User: The target is a cupin domain-containing protein from an Armatimonadota bacterium.

Target sequence: MAKISIDSLVEFGDTFVRKNLADIPELQMNLVTLPAGQSLPAHNANSNVRLLVLQGELTVDVAGDMITLGVHEMADTTTGTPMQIMNKSAVDTAFLVIKTPNPES

Starting nanobody, numbered sequentially: QVQLVESGGGLVQVGGSLRLSCVVSGSEFSFYDVGWYRQAPGKRREMVADISHQGDLKYAGSVKGRFTISRDNAKKTSYLQMNNVKPEDTGVYYCRLGLLNSYWGQGTQVTVSS

The two are predicted to dock like this:
Amino acid sequence: MAKISIDSLVEFGDTFVRKNLADIPELQMNLVTLPAGQSLPAHNANSNVRLLVLQGELTVDVAGDMITLGVHEMADTTTGTPMQIMNKSAVDTAFLVIKTPNPES
Amino acid sequence: QVQLVESGGGLVQVGGSLRLSCVVSGSEFSFYDVGWYRQAPGKRREMVADISHQGDLKYAGSVKGRFTISRDNAKKTSYLQMNNVKPEDTGVYYCRLGLLNSYWGQGTQVTVSS
């Protein structure tokens, strides 16, 4: 049994940072930090994805629907759904990307 | 659509050098971690070298000091410089991009002859 302090892992740089928190067949969990104004490339979801915002604000395009997530708000999408994760705000944003099942196992 | 094309493989003599290239299209390359992997017949695919989107480098112990990974974000290309090659370097070499998803090329064959 191990405790993970997510706050201690949050690290902002000149570009996004990704840190793995869990990597088992049933679940992949990554902590992502995304600087103000940066957007990640669009892609198709390779698993069932949940995004949970820990600090800041995230804008997500889910199959053409623009969704804004603040602290402790969550969005989910299913495998194959086109999506883009963006930080269109003026503040650095940290969020979890949770995938079930783990697409890399 | 993200596409990866490896090239530069072929036959090389023991002790020789070879440079592999991985050209990426269909996305903004600068966001991706880039890795080179290899697979010899009957063996598992193994990591050879990795260069993160932030420029951090990792190498497998078996190639450290002999291989160099680099990236040119303007050309959307990663290079694997293979120097002082050994027979155990023979295999199919794959380029991997990692971000939220992972993407793989089709591979390029490297054969080290004595």

Advisor: All structures and binding effects here are computed predictions rather than measurements.

User: Would mutating the nanobody's phenylalanine 31 to leucine and asparagine 101 to tyrosine make it bind less well?

Advisor: Yes, far less well in the prediction, with no reliable placement on the target. Originally, Phe31 in CDR1 rests against the target's Phe16, Gln38, Leu40 and Pro41, while Asn101 in CDR3 hydrogen-bonds to the target's Asn46 and Asn44 backbone. Either mutation could be responsible.

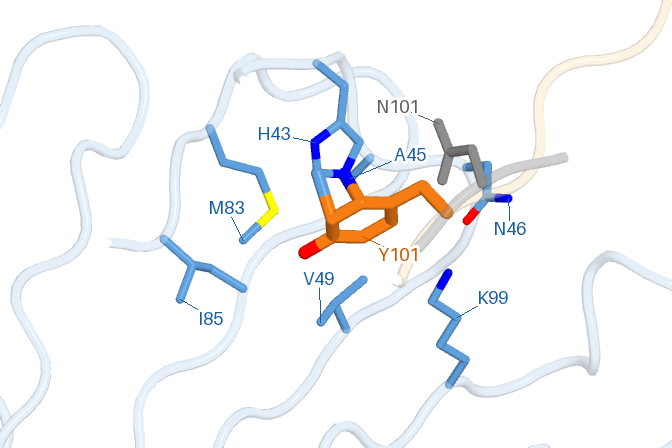
Asparagine 101 to tyrosine near target His43, Asn46 and Lys99, with the old side chain gray, the new orange and target residues blue. Throughout, dashed lines are the polar contacts of just the one model drawn; only those that persist from model to model count as bonds in the text.

User: How would phenylalanine 31 to asparagine with tyrosine 32 to phenylalanine change engagement?

Advisor: Predicted engagement weakens greatly, and the binding arrangement becomes uncertain. Both original CDR1 rings lie against the target's Pro41. Putting a small polar group on that largely nonpolar patch may hurt, but its effect is inseparable from losing Tyr32's hydroxyl.

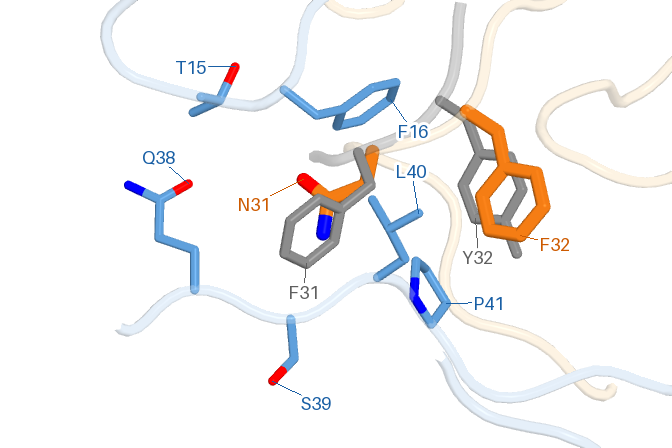
Phenylalanine 31 to asparagine and tyrosine 32 to phenylalanine, beside target Phe16, Leu40 and Pro41.

User: What follows from aspartate 33 to tryptophan with leucine 99 to alanine?

Advisor: Decline, predicted to be large, with no dependable complex. Asp33 in CDR1 normally forms a salt bridge with the target's Arg18, and Leu99 in CDR3 nestles against its Phe16 and Pro41. This step removes both the charge and the hydrophobic bulk.

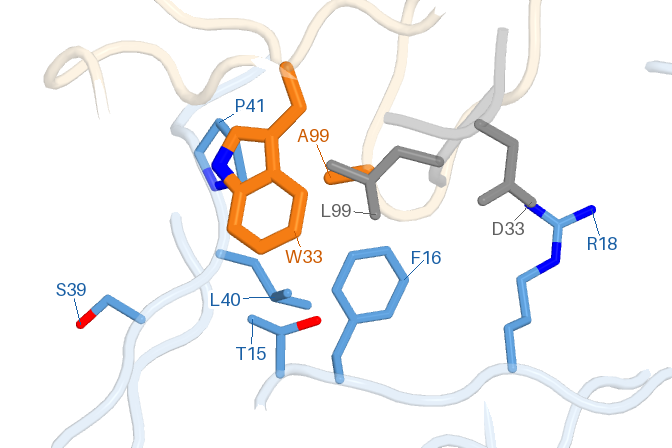
Aspartate 33 to tryptophan and leucine 99 to alanine, near target Phe16, Arg18 and Pro41.

User: Does glycine 98 to aspartate make a weaker binder?

Advisor: No, a stronger one by prediction, and it becomes the current lead. Gly98 in CDR3 only grazes the target's Arg18, whereas aspartate forms a salt bridge with it. The binder's Leu100 also gains contact with target Leu40. These gains apparently outweigh repulsion from the target's nearby Glu104.

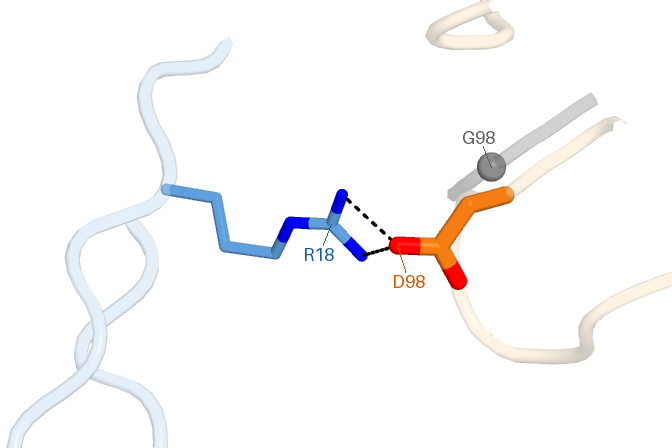
Glycine 98 to aspartate, beside target Arg18.

User: Would phenylalanine 31 to asparagine alone bind less well than the current lead?

Advisor: Yes, less well, as modelled. Asn31 keeps the target's Pro41 but loses Phe16, Gln38 and Leu40. A short amide probably cannot cover the surface that the ring spans.

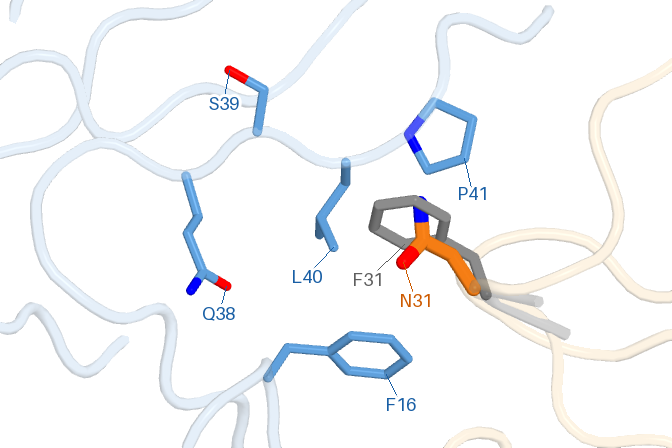
Phenylalanine 31 to asparagine, with target Phe16, Gln38, Leu40 and Pro41.

User: How would phenylalanine 31 to tyrosine with arginine 96 to histidine affect engagement?

Advisor: They weaken predicted engagement. Tyr31 retains the target's Phe16 and Pro41 but loses Gln38 and Leu40. In CDR3, Arg96's salt bridge to target Glu104 gives way to a faint contact from the shorter, mostly neutral histidine. Both losses may contribute.

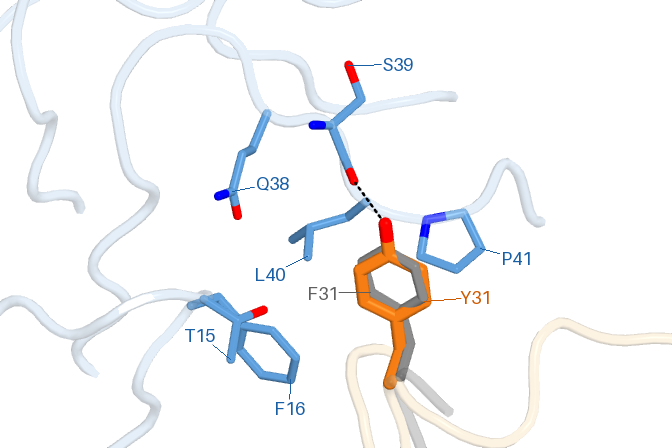
Phenylalanine 31 to tyrosine, with target Phe16, Gln38, Leu40 and Pro41.

User: Give me a verdict on arginine 96 to lysine with asparagine 101 to alanine.

Advisor: Improvement, in the prediction, so both mutations enter the current lead. Lys96 preserves the salt bridge to target Glu104. Ala101 stays against the target's His43 while giving up the hydrogen bonds to Asn44 and Asn46. Those bonds seem dispensable, though the contacts don't explain the gain or show which mutation supplies it.

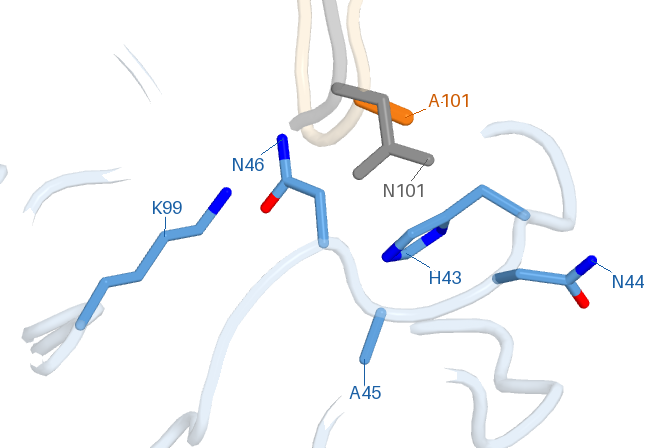
Asparagine 101 to alanine, near target His43, Asn44 and Asn46.

User: Does serine 52 to threonine weaken binding?

Advisor: No, predicted binding is about the same. Neither residue at this CDR2 position makes lasting contact with the target, so the extra methyl likely has little to act on. The current lead keeps serine.

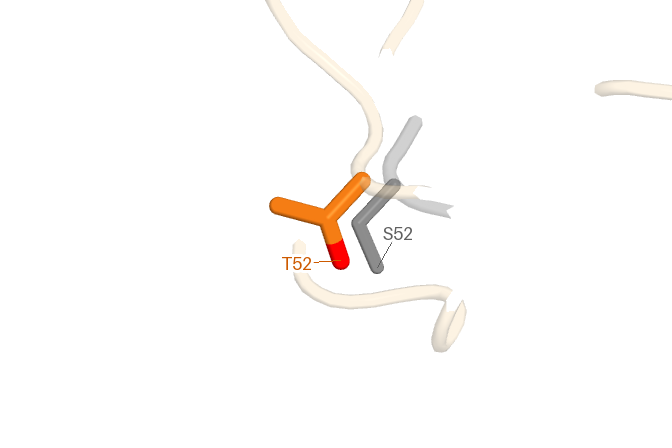
Serine 52 to threonine, with no target residue close enough to draw.

User: Would leucine 100 to phenylalanine with serine 102 to alanine bind less well?

Advisor: Yes, that is the prediction. Phe100 keeps leucine's contacts with the target's Leu40, His43 and Ile85 and its backbone hydrogen bond to Lys99, and also reaches Val97. Ala102, also in CDR3, loses serine's hydrogen bond to target Glu104. That loss may outweigh the added packing, or the ring may fit poorly.

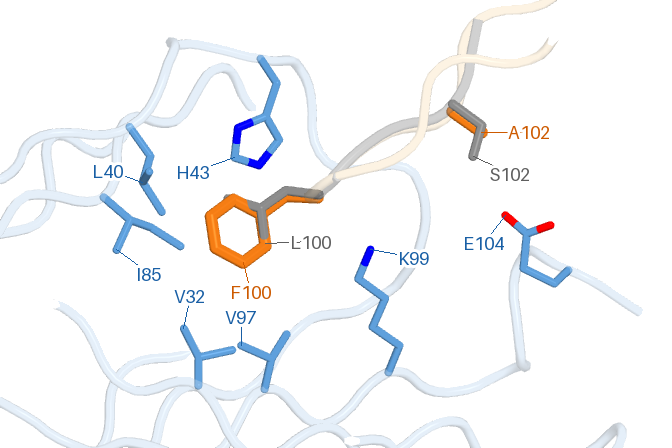
Leucine 100 to phenylalanine and serine 102 to alanine, near target Leu40, His43, Ile85, Val97 and Glu104.

User: What would glutamate 28 to valine with serine 102 to glutamine do to engagement?

Advisor: They weaken it, as computed. Position 28 in CDR1 loses a marginal contact with target Pro41. The longer Gln102 hydrogen-bonds to the target's Asn46 and only leans against Glu104. Serine's bond to Glu104 may be the more useful one, although the valine could also matter.

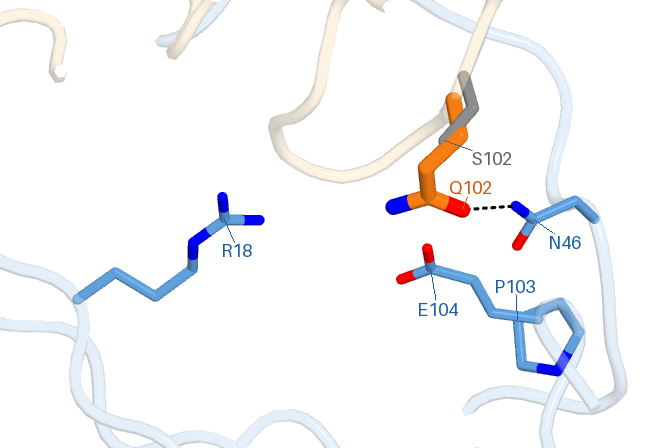
Serine 102 to glutamine, near target Asn46 and Glu104.

User: What comes of phenylalanine 31 to leucine by itself?

Advisor: Decline, by prediction. Leu31 still meets the target's Phe16 and Pro41 but no longer Gln38 or Leu40. Hydrophobicity alone seems insufficient here, and phenylalanine's broad, flat shape probably matters.

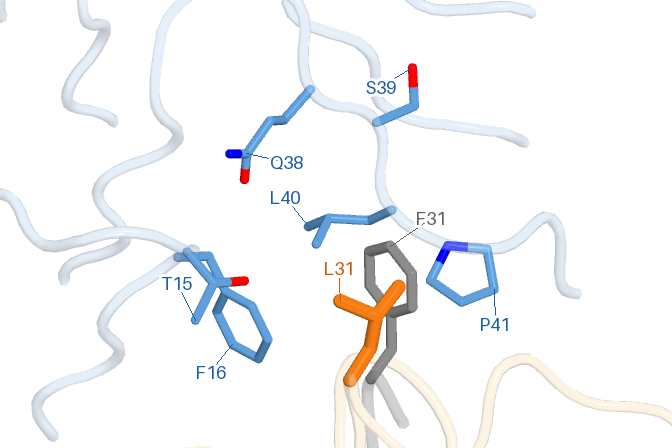
Phenylalanine 31 to leucine, with target Phe16, Gln38, Leu40 and Pro41.

User: Do serine 27 to leucine and alanine 101 to phenylalanine make a weaker binder?

Advisor: Yes, a far weaker one is predicted, without a trustworthy position on the target. Ser27 in CDR1 only skims target Pro41, while Ala101 sits directly against target His43. A ring at 101 may be too bulky, echoing the earlier tyrosine, but neither appears without a second mutation.

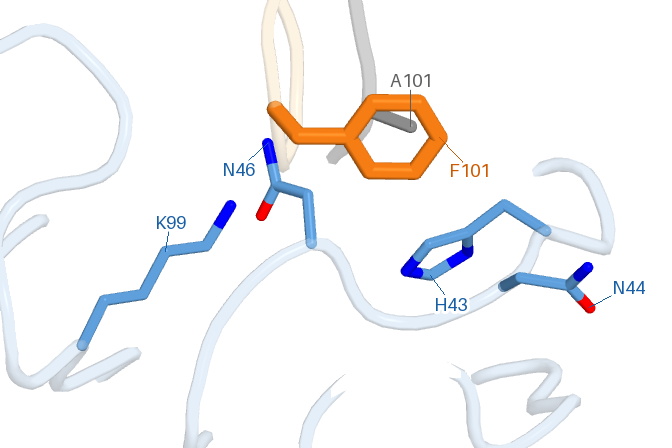
Alanine 101 to phenylalanine, near target His43, Asn44, Asn46 and Lys99.

User: Would serine 102 to tryptophan with tyrosine 103 to leucine bind less well?

Advisor: Yes, far less well, as modelled. Trp102 still hydrogen-bonds to target Glu104 and adds packing against it and Pro103, while the binder's Ala101 gains target Asn46. However, Leu103 in CDR3 loses tyrosine's light touch on target His43, and the binder's Tyr32 leaves target Pro41. The loops may be shifting, though these contacts don't fully explain so large a drop.

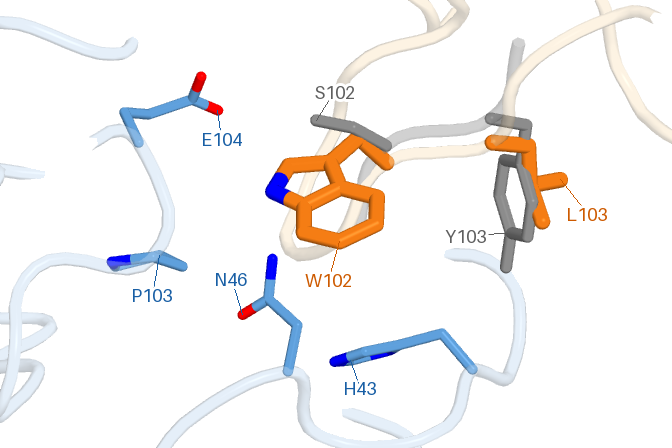
Serine 102 to tryptophan and tyrosine 103 to leucine, near target His43, Asn46, Pro103 and Glu104.

User: How would lysine 96 to methionine with leucine 99 to methionine change engagement?

Advisor: Modelled engagement weakens. Met99 reproduces leucine's contacts with the target's Phe16 and Pro41 and its backbone hydrogen bond to Arg18. Uncharged Met96 loses the salt bridge to target Glu104, which is the likelier cause, though this step doesn't isolate it.

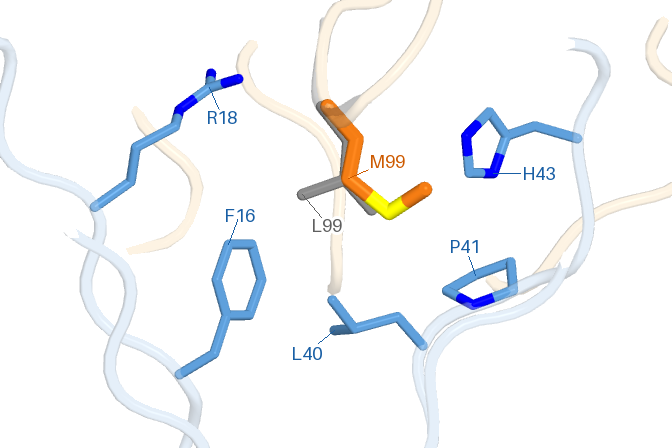
Leucine 99 to methionine, near target Phe16, Arg18 and Pro41.

User: What is the consequence of phenylalanine 31 to valine with aspartate 98 to glutamate?

Advisor: Decline, and a steep one in the prediction. Val31 retains only the target's Pro41. Glu98 keeps the salt bridge to target Arg18 and adds packing there, while remaining near the like-charged Glu104. The lost ring is the clearer suspect, but glutamate's extra length may contribute.

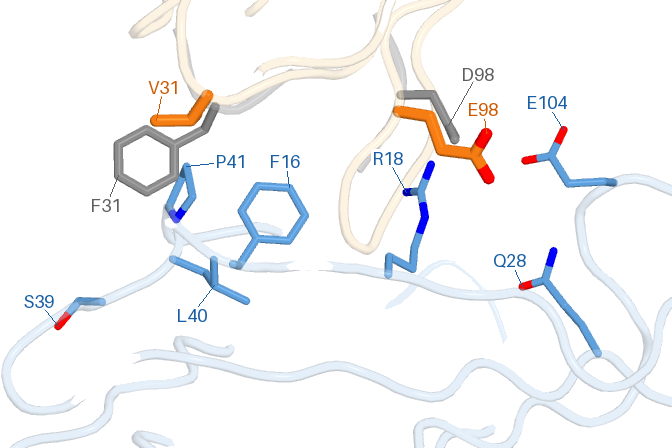
Phenylalanine 31 to valine and aspartate 98 to glutamate, near target Phe16, Arg18, Pro41 and Glu104.

User: Does reverting aspartate 98 to glycine and alanine 101 to asparagine weaken binding?

Advisor: Yes, predicted binding is far weaker. Asn101 hydrogen-bonds to the target's Asn44 backbone, Asn46 and Lys99, but Gly98 loses the salt bridge to target Arg18, and the binder's Tyr32 slips off target Pro41. The added bonds apparently fail to compensate, consistent with aspartate's earlier benefit on its own.

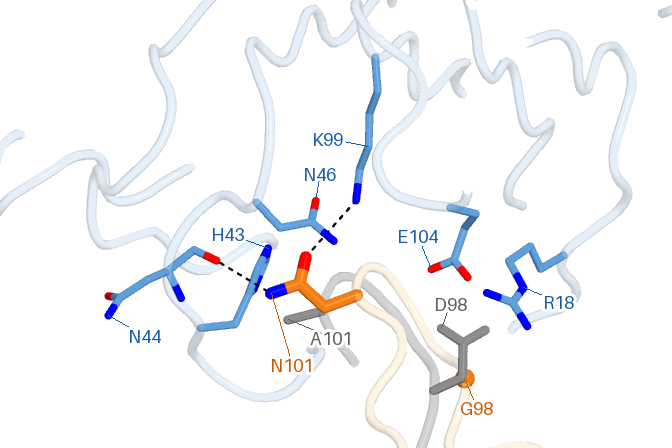
Aspartate 98 to glycine and alanine 101 to asparagine, near target Arg18, Asn44, Asn46 and Lys99.

User: Would serine 27 to threonine with glutamine 54 to leucine bind less well?

Advisor: No, it is predicted to bind better and becomes the current lead. Before and after, position 27 only brushes target Pro41, and position 54 in CDR2 only brushes the target's Thr15, Phe16 and Val17. Leucine might suit that fairly nonpolar edge, but the contacts leave the gain unexplained.

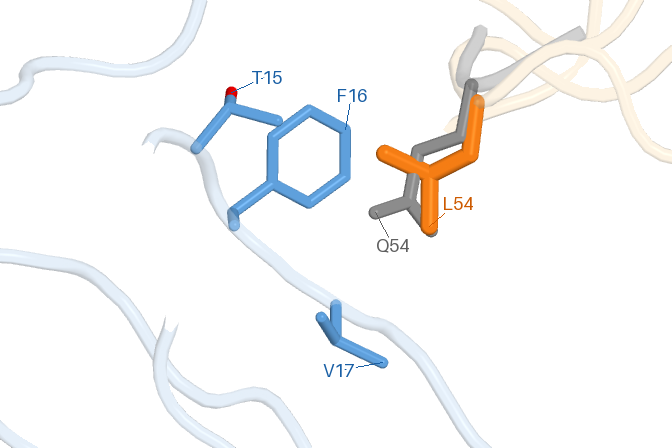
Glutamine 54 to leucine, beside target Thr15, Phe16 and Val17.

User: How would leucine 99 to isoleucine with alanine 101 to serine affect engagement?

Advisor: They weaken computed engagement. Ile99 keeps the target's Phe16 and the backbone bond to Arg18 but trades Pro41 for Leu40. Ser101 stays against target His43 and adds a hydrogen bond to the Asn44 backbone. Isoleucine's branching may fit less well, or burying serine's hydroxyl may cost more than its bond returns.

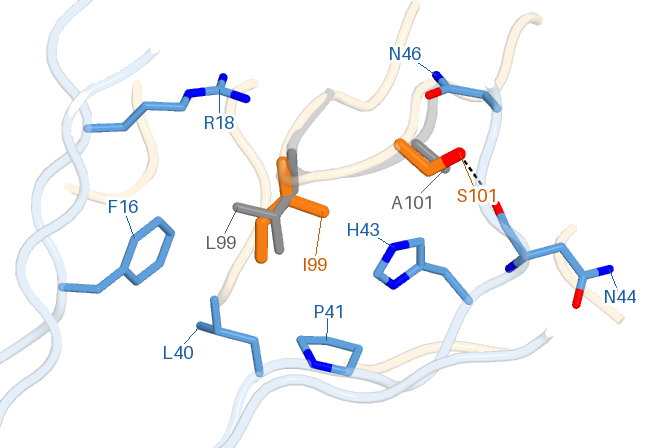
Leucine 99 to isoleucine and alanine 101 to serine, near target Phe16, Leu40, Pro41, His43 and Asn44.

User: Which design is best overall?

Advisor: The current lead, which has a confidently modelled interface and is predicted to bind far better than the start. It carries serine 27 to threonine, glutamine 54 to leucine, arginine 96 to lysine, glycine 98 to aspartate and asparagine 101 to alanine.

Final sequence: QVQLVESGGGLVQVGGSLRLSCVVSGTEFSFYDVGWYRQAPGKRREMVADISHLGDLKYAGSVKGRFTISRDNAKKTSYLQMNNVKPEDTGVYYCKLDLLASYWGQGTQVTVSS

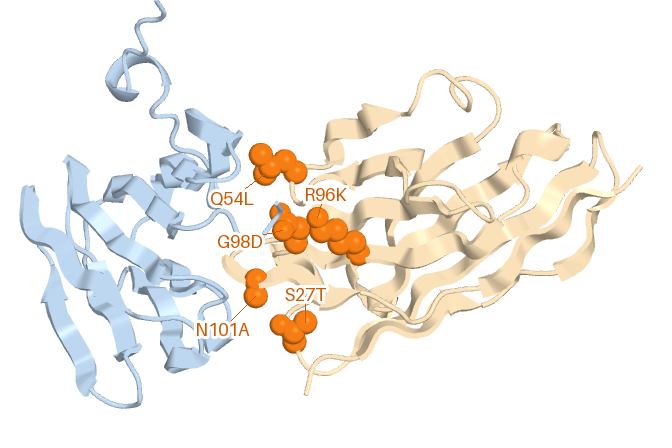
The final complex, with the target pale blue, the binder pale orange and side chains that differ from the start as orange spheres.

User: What does this target want from a binder?

Advisor: The predictions favor nonpolar cover for the target's Phe16, Leu40 and Pro41, supplied by the binder's Phe31, Tyr32, Leu99 and Leu100, with Leu100 also reaching His43 and Ile85. The binder's His53 adds packing and a hydrogen bond to the backbone of target Phe16.

They also favor matched charges: the binder's Asp33 and Asp98 facing target Arg18, and a positive residue at 96, with Ser102's hydroxyl, facing target Glu104. Small Ala101 suits the space beside target His43, and Thr27 with Leu54 is favored as a pair.

They disfavor replacing Phe31 and, less certainly because those mutations come in pairs, removing the salt bridges, putting a ring at 101 or replacing Ser102. Extra contacts alone do not guarantee better predicted binding.